Researcher: The target is a DUF2769 domain-containing protein from Methanobacteriaceae. Which part of its surface does our 94-residue minibinder cover?

Target: MNKEKFEIPYIKENIIRCLCPTCPVQENSTCAKEKMMNFQELLQSEDDPKPEDYPGMYCANGKAECEDIETEKNCLCNECMVYKEFGLENAKPDFLYCSDGKAMKK

Starting binder: SRMERLERERKRVSLDLAVLVIQLEIQFYRVLIEKPDRAEELGRQIREALREAQEIYEDLLRAEREGRLSDEFLEEMRERIREVRERLREIRRQ

In silico complex, binder last:
């Protein structure tokens, strides 16, 4: 791989700001719903969730494990402050990271 | 059986509701980070949405206890959940 990734820290502030958990793409995914139920306990913990246990931050970490997402639905990246702050409109891919993989420099 | 199918559907509706409650809680934390000057007003709207979610939960429990589960009842609960979800989207856009 000759492309460089964007530096998007996997920290609580960005995890909370991430819109993927509320995204229409994941709204009907039973897999994502189950991850959200486990995540609720982690909100009360000082530990950050492992990327594989959180249904979000795909721009930083890569494609979703959940296969039952609906990629034809409206992706929320253009409303996401993590996306805006890290300039991901200039990335490849430039949305739908849950399906297409993490943000890489063009 | 029909009763087993309706109970499975009730459990799915309950899961959707539980996830929505978590999303509303996360939305409050997101407001505190991104829009602290709006926290009082948006927090009020979030609490109102959580209150409606609690009422849906109580109606689900009551209907189960009273043997009133039906496809029509569960569709009504799904519609109320969609309205709460739309409220969350409206809060997010502010």
């Amino acid at each position: 791989m000759n492309k460089e990734k964007f530096e998007i820290p996997y920290i609580k502030e960005n995890i909370i700001r991430c819109l993927c958990p509320t995204c229409p793409v994941q709204e009907n995914s039973t897999c994502a719903k189950e991850k959200m139920m486990n995540f609720q306990e982690l909100l009360q913990s000082e530990d950050d969730p492992k990327p594989e246990d959180y249904p979000g931050m795909y721009c930083a970490n890569g494609k979703a494990e959940c296969e039952d997402i609906e990629t034809e639905k409206n992706c929320l990246c253009n409303e996401c402050m993590v996306y805006k702050e890290f300039g991901l409109e200039n990335a490849k891919p430039d949305f739908l990271y849950c399906s297409d993989g993490k943000a890489m420099k063009k | 059986s029909r009763m087993e199918r309706l109970e499975r559907e009730r459990k799915r509706v309950s899961l959707d509701l539980a996830v929505l409650v978590i999303q509303l809680e996360i939305q409050f934390y997101r407001v505190l980070i991104e829009k602290p000057d709006r926290a009082e007003e948006l927090g009020r709207q979030i609490r109102e949405a959580l209150r409606e979610a609690q009422e849906i939960y109580e109606d689900l429990l009551r209907a189960e206890r009273e043997g009133r589960l039906s496809d029509e009842f569960l569709e009504e609960m799904r519609e109320r959940i969609r309205e709460v979800r739309e409220r969350l989207r409206e809060i997010r856009r502010q």

Modeller: A mostly helical patch, where target I16, L19, M36, M37, F39 and L43 lie among the charged R17, E27, K33 and E79. The binder lays its first helix across it, and its third helix reaches two glutamates. All structures and binding effects here are computed, not measured. Each candidate is compared with the reference, the best design so far.

Researcher: What does E34W do? Binder E34 rests against target R17 and M81.

Modeller: It is predicted to destabilize the complex severely, and no reliable pose emerges. A bulky, uncharged ring may be a poor substitute for an acid beside an arginine.

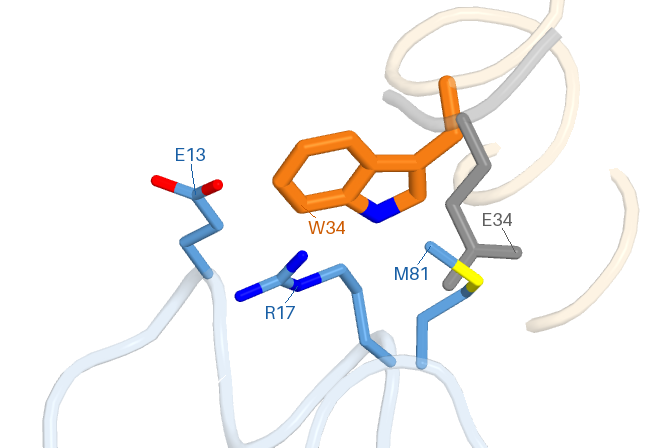
E34W overlaid on the earlier pose near target E13, R17 and M81, with the old side chain gray, the new one orange and target residues blue. The close-ups each come from a single predicted structure, whose polar contacts are dashed; the discussion ignores those that don't recur across predictions.

Researcher: And Y57E? Binder Y57, in the second helix, has no lasting target contact.

Modeller: The predicted effect is positive, so this candidate becomes the reference. The glutamate makes no steady contact either, leaving the gain unexplained by the interface.

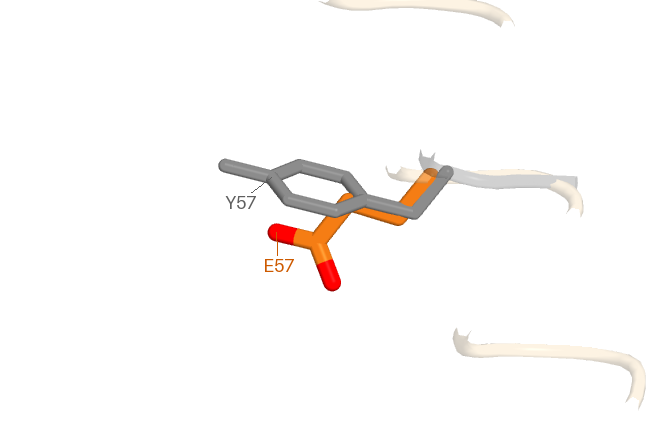
Y57E, with no target residue close enough to draw.

Researcher: Binder E76, in the third helix, also lacks a steady partner. What about E76R?

Modeller: Predicted binding is essentially unchanged, and the reference stays. The arginine finds no partner, which probably explains why reversing this charge matters little.

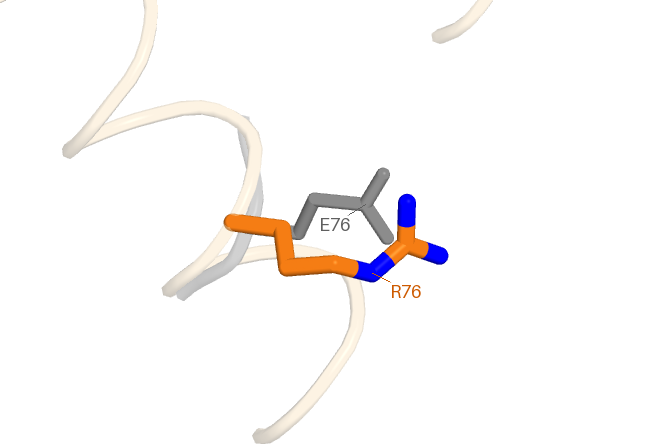
E76R, with no target residue in range.

Researcher: Binder L15 lies against target K33 and M37. How does L15I fare?

Modeller: The predicted effect is neutral, so it is not kept. Isoleucine retains the contact with K33 but loses M37, which appears dispensable at this position.

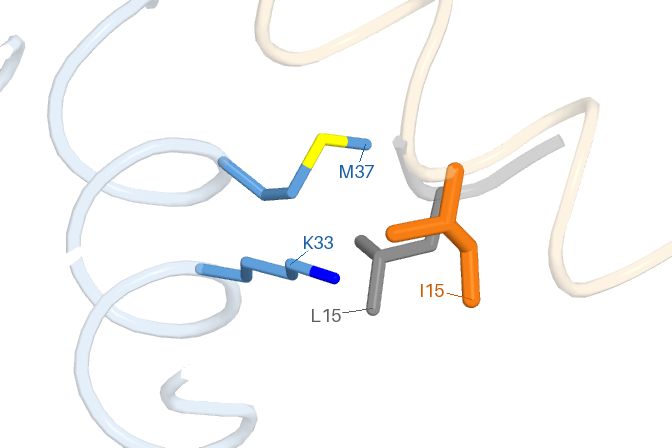
L15I beside target K33 and M37.

Researcher: What if binder E34, next to target R17 and M81, is mutated to a small amide, E34N?

Modeller: That is predicted to weaken binding. The binder adopts another pose, with asparagine making no steady contact. Since tryptophan also suffers, bulk alone seems an insufficient explanation; glutamate's charge and reach may both matter.

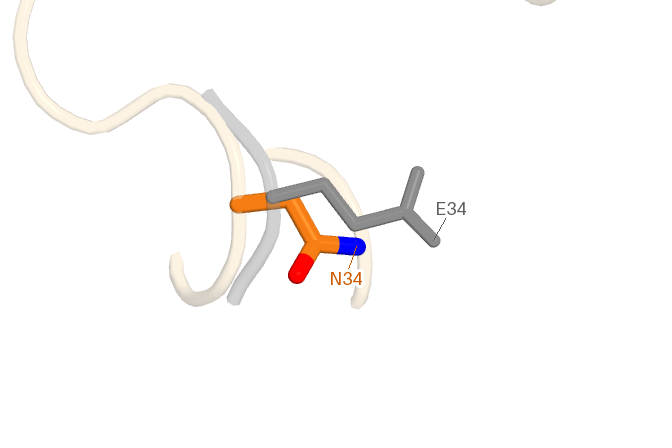
E34N, with the old binder overlaid on the new pose and no target residue nearby.

Researcher: Binder R30 hydrogen-bonds to the backbone of target I16, R17 and C18, and leans on R17 and L19. What happens with R30G?

Modeller: The predicted effect is strongly negative. Glycine only grazes target I16, and binder R92 loses its salt bridge to target E79. New contacts from binder I26 and R89 do not compensate. Arginine likely anchors the helix by donating hydrogen bonds to several backbone carbonyls.

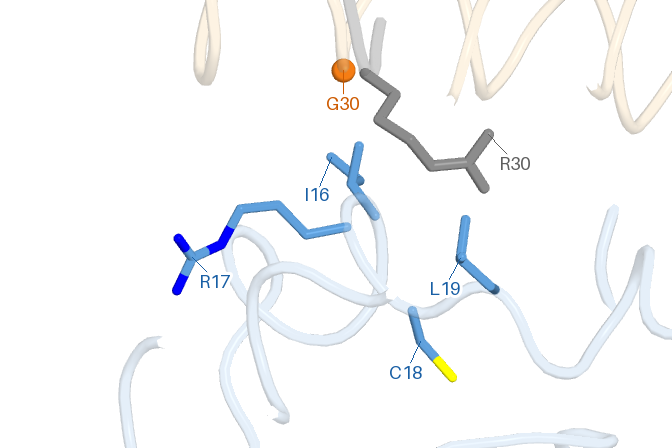
R30G beside target I16, R17, C18 and L19.

Researcher: Consider L15R/V19L. Binder L15 touches target K33 and M37, while binder V19 touches both of those and M36.

Modeller: No real change in binding is predicted, and the reference stands. The pose differs, though: the arginine meets target K12 and the leucine just brushes target L43. This therefore says little about whether the original site accepts either mutation.

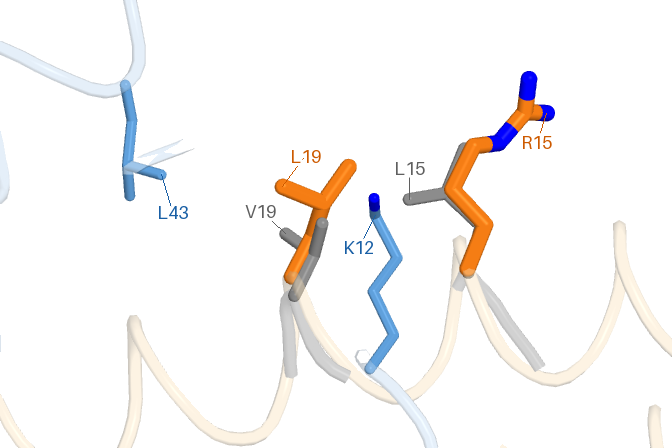
L15R/V19L near target K12 and L43, with the old binder overlaid on the new pose.

Researcher: Binder R89 forms a salt bridge with target E27. What does R89M give?

Modeller: It is predicted to destabilize the complex. Methionine has no steady partner and the pose shifts. Binder I26 picks up target M36, but binder R30 loses its backbone hydrogen bonds. The charge may help hold the binder in register.

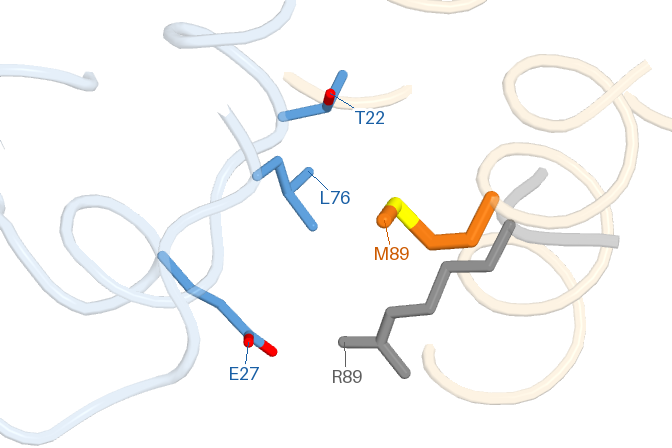
R89M with target T22, E27 and L76.

Researcher: How about A18L/I26L? Binder A18 sits against target M37, and binder I26 against target F39 and L43.

Modeller: Binding is predicted to weaken. In a different pose, binder L18 meets target K12, I15 and I16, while binder L26 meets M37. Added bulk or altered branching could spoil the original fit, but neither mutation is seen alone.

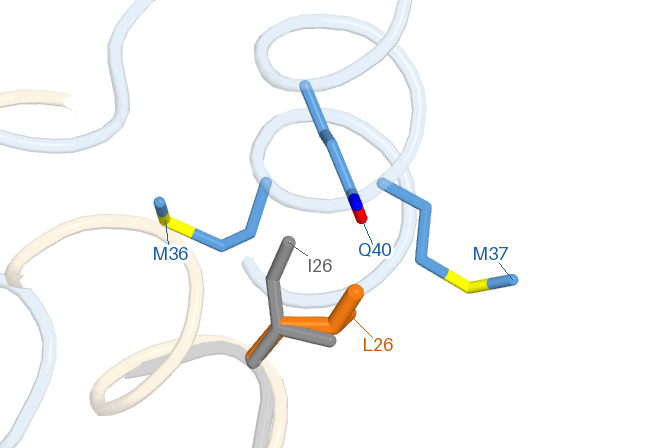
I26L near target M36, M37 and Q40, with the old binder overlaid on the new pose.

Researcher: Binder I33 nestles against target E13, I16 and R17. What is predicted for I33R?

Modeller: A negative effect. The binder docks differently, its new arginine hardly reaching target M37. A compact hydrophobic side chain probably suits target I16 better, and a positive charge may be repelled by target R17.

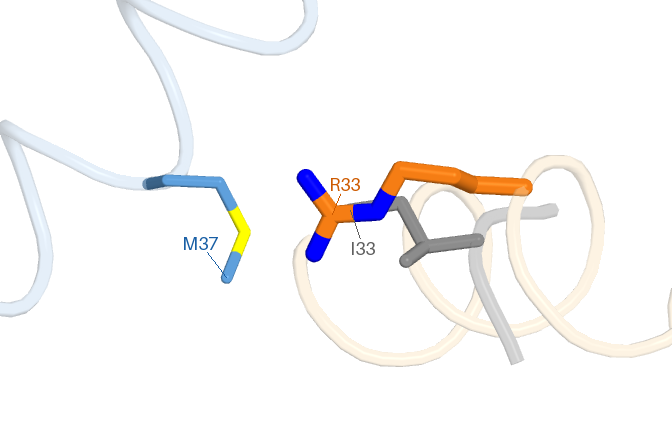
I33R near target M37, with the old binder overlaid on the new pose.

Researcher: And L15I/E34P, where binder L15 touches target K33 and M37, and binder E34 touches target R17 and M81?

Modeller: The pair is predicted to weaken binding sharply. Isoleucine keeps K33, while proline has no steady contact. Binder I26 and R30 gain packing on target I16, but R30 loses its hydrogen bonds to I16 and R17 and its packing on R17. Because L15I alone is neutral, proline is the likely cause, removing the acid and perhaps distorting the helix.

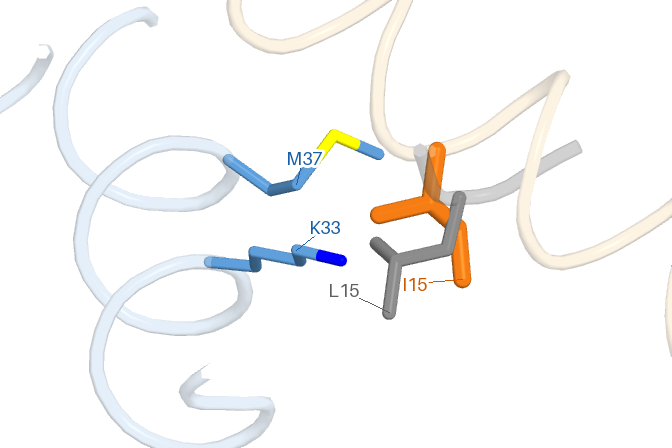
L15I beside target K33 and M37.

Researcher: Binder R89 pairs with target E27, and binder R92 pairs with target E79 while touching L19. What follows from R89E/R92E?

Modeller: The reversal is predicted to destabilize the complex. The pose changes and neither new glutamate finds a lasting partner. Acids facing acids should repel, though the two mutations' shares cannot be separated.

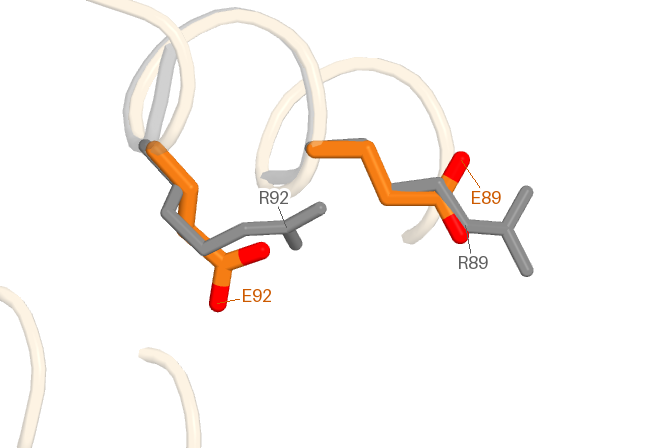
R89E/R92E, with the old binder overlaid on the new pose and no target residue in range.

Researcher: What of E25R/E34M? Binder E25 hydrogen-bonds to target Q40, and binder E34 contacts target R17 and M81.

Modeller: The predicted effect is heavily negative, with no dependable pose. This fits the other replacements of E34, so E25R cannot be judged separately.

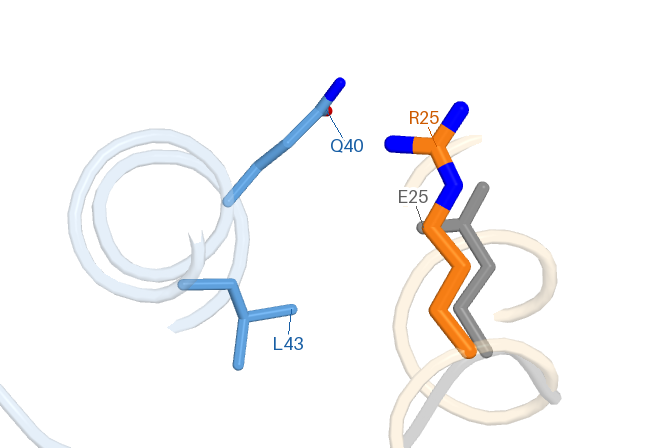
E25R with target Q40 and L43.

Researcher: Binder L17 has no steady target contact, and binder A18 touches target M37. How does L17A/A18G compare?

Modeller: It is predicted to strengthen binding and becomes the reference, retaining Y57E. Alanine has no steady contact, and glycine only skims M37. Less bulk might let the helix settle more comfortably, but the contacts show no clear cause, and credit belongs to the pair.

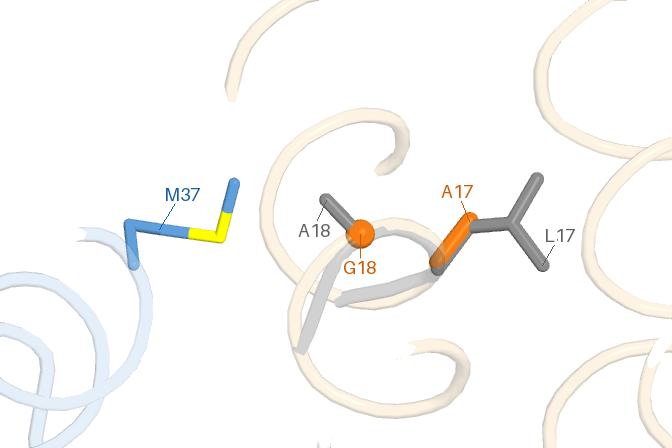
L17A/A18G near target M37.

Researcher: Take D16T/R30F. Binder D16 forms a salt bridge with target K33, and binder R30 bonds to the target backbone from I16 to C18.

Modeller: These mutations are predicted to destabilize the complex greatly. The binder sits differently, with neither new residue in steady contact. Phenylalanine, like glycine, cannot supply arginine's hydrogen bonds, and losing the salt bridge may add to the cost.

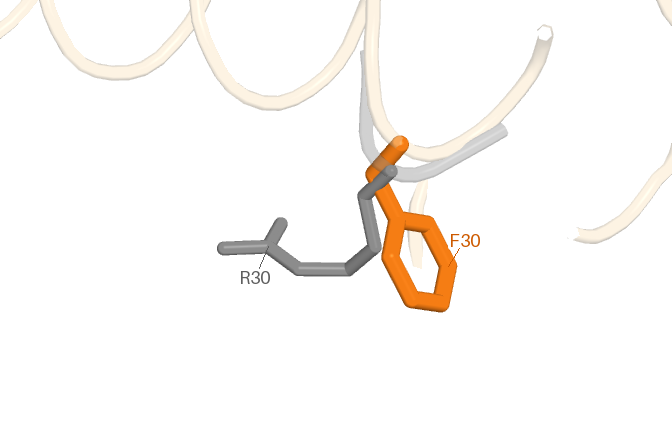
R30F, with the old binder overlaid on the new pose and no target residue nearby.

Researcher: And V19Q/Q23K? Binder V19 contacts target K33, M36 and M37; binder Q23 touches target T22 and hydrogen-bonds to the backbone of P21.

Modeller: Much weaker binding is predicted. The pose shifts, both positions lose steady contact, binder L15 leaves target K33 and M37, and binder I26 leaves F39. Glutamine may suit the methionines poorly, or lysine may fail to replace the amide's hydrogen bond.

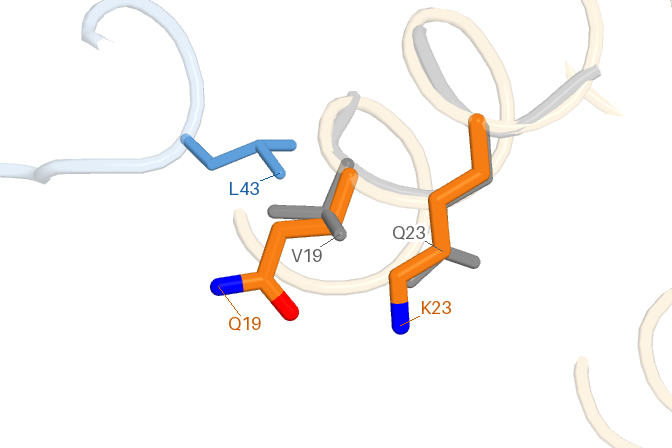
V19Q/Q23K near target L43, with the old binder overlaid on the new pose.

Researcher: Binder L88, in the third helix, only brushes target T22. What does L88A do?

Modeller: It is predicted to stabilize the complex and is adopted as the reference. Alanine has no steady target contact, but binder I26 now also reaches target I16. Trimming the leucine may let the first helix seat better, though that contact also appears in candidates predicted to bind worse.

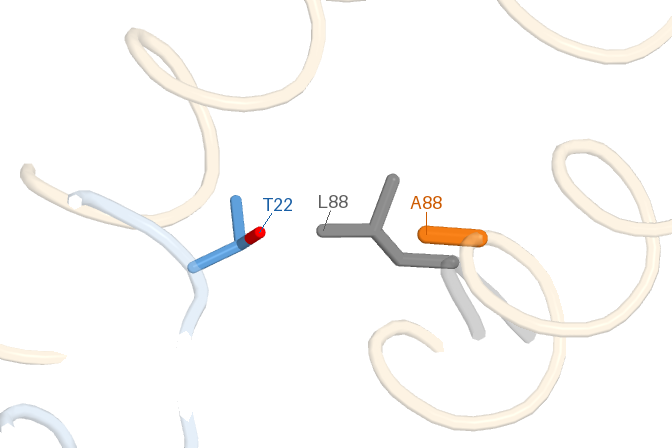
L88A beside target T22.

Researcher: Which design is best overall?

Modeller: The one carrying L17A/A18G/Y57E/L88A. It has a confidently modelled interface and is predicted to bind far more strongly than the start.

Final binder: SRMERLERERKRVSLDAGVLVIQLEIQFYRVLIEKPDRAEELGRQIREALREAQEIEEDLLRAEREGRLSDEFLEEMRERIREVRERAREIRRQ

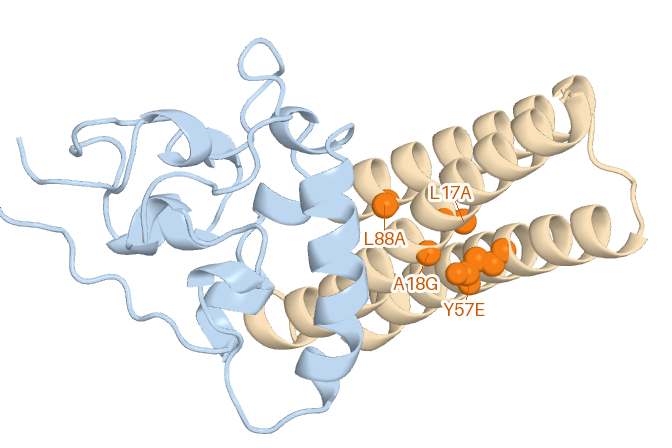
The whole final complex, with the target pale blue, the binder pale orange and side chains that differ from the start as orange spheres.

Researcher: So what does this target want from a binder?

Modeller: The predictions favor a first helix with arginine at binder position 30 for the target backbone, a compact hydrophobe at 33 for target I16, and glutamate at 34 beside target R17. Nonpolar binder L15, V19, I22 and I26 cover the patch around target M36, M37 and F39, with isoleucine tolerated at 15. Binder D16, Q23 and E25 add polar links to target K33, P21 and Q40, though none is mutated alone.

On the third helix, they favor arginines facing target E27 and E79. Binder R85 and R92 form those salt bridges in the final model; R89 no longer shows its own, although replacing it earlier is predicted to weaken binding.

The predicted gains come from the margins or beyond: small residues at binder 17 and 18 together, alanine at 88, and glutamate at 57. The predictions argue against replacing binder R30 or E34, putting arginine at 33, or turning the third helix's contacting arginines into acids.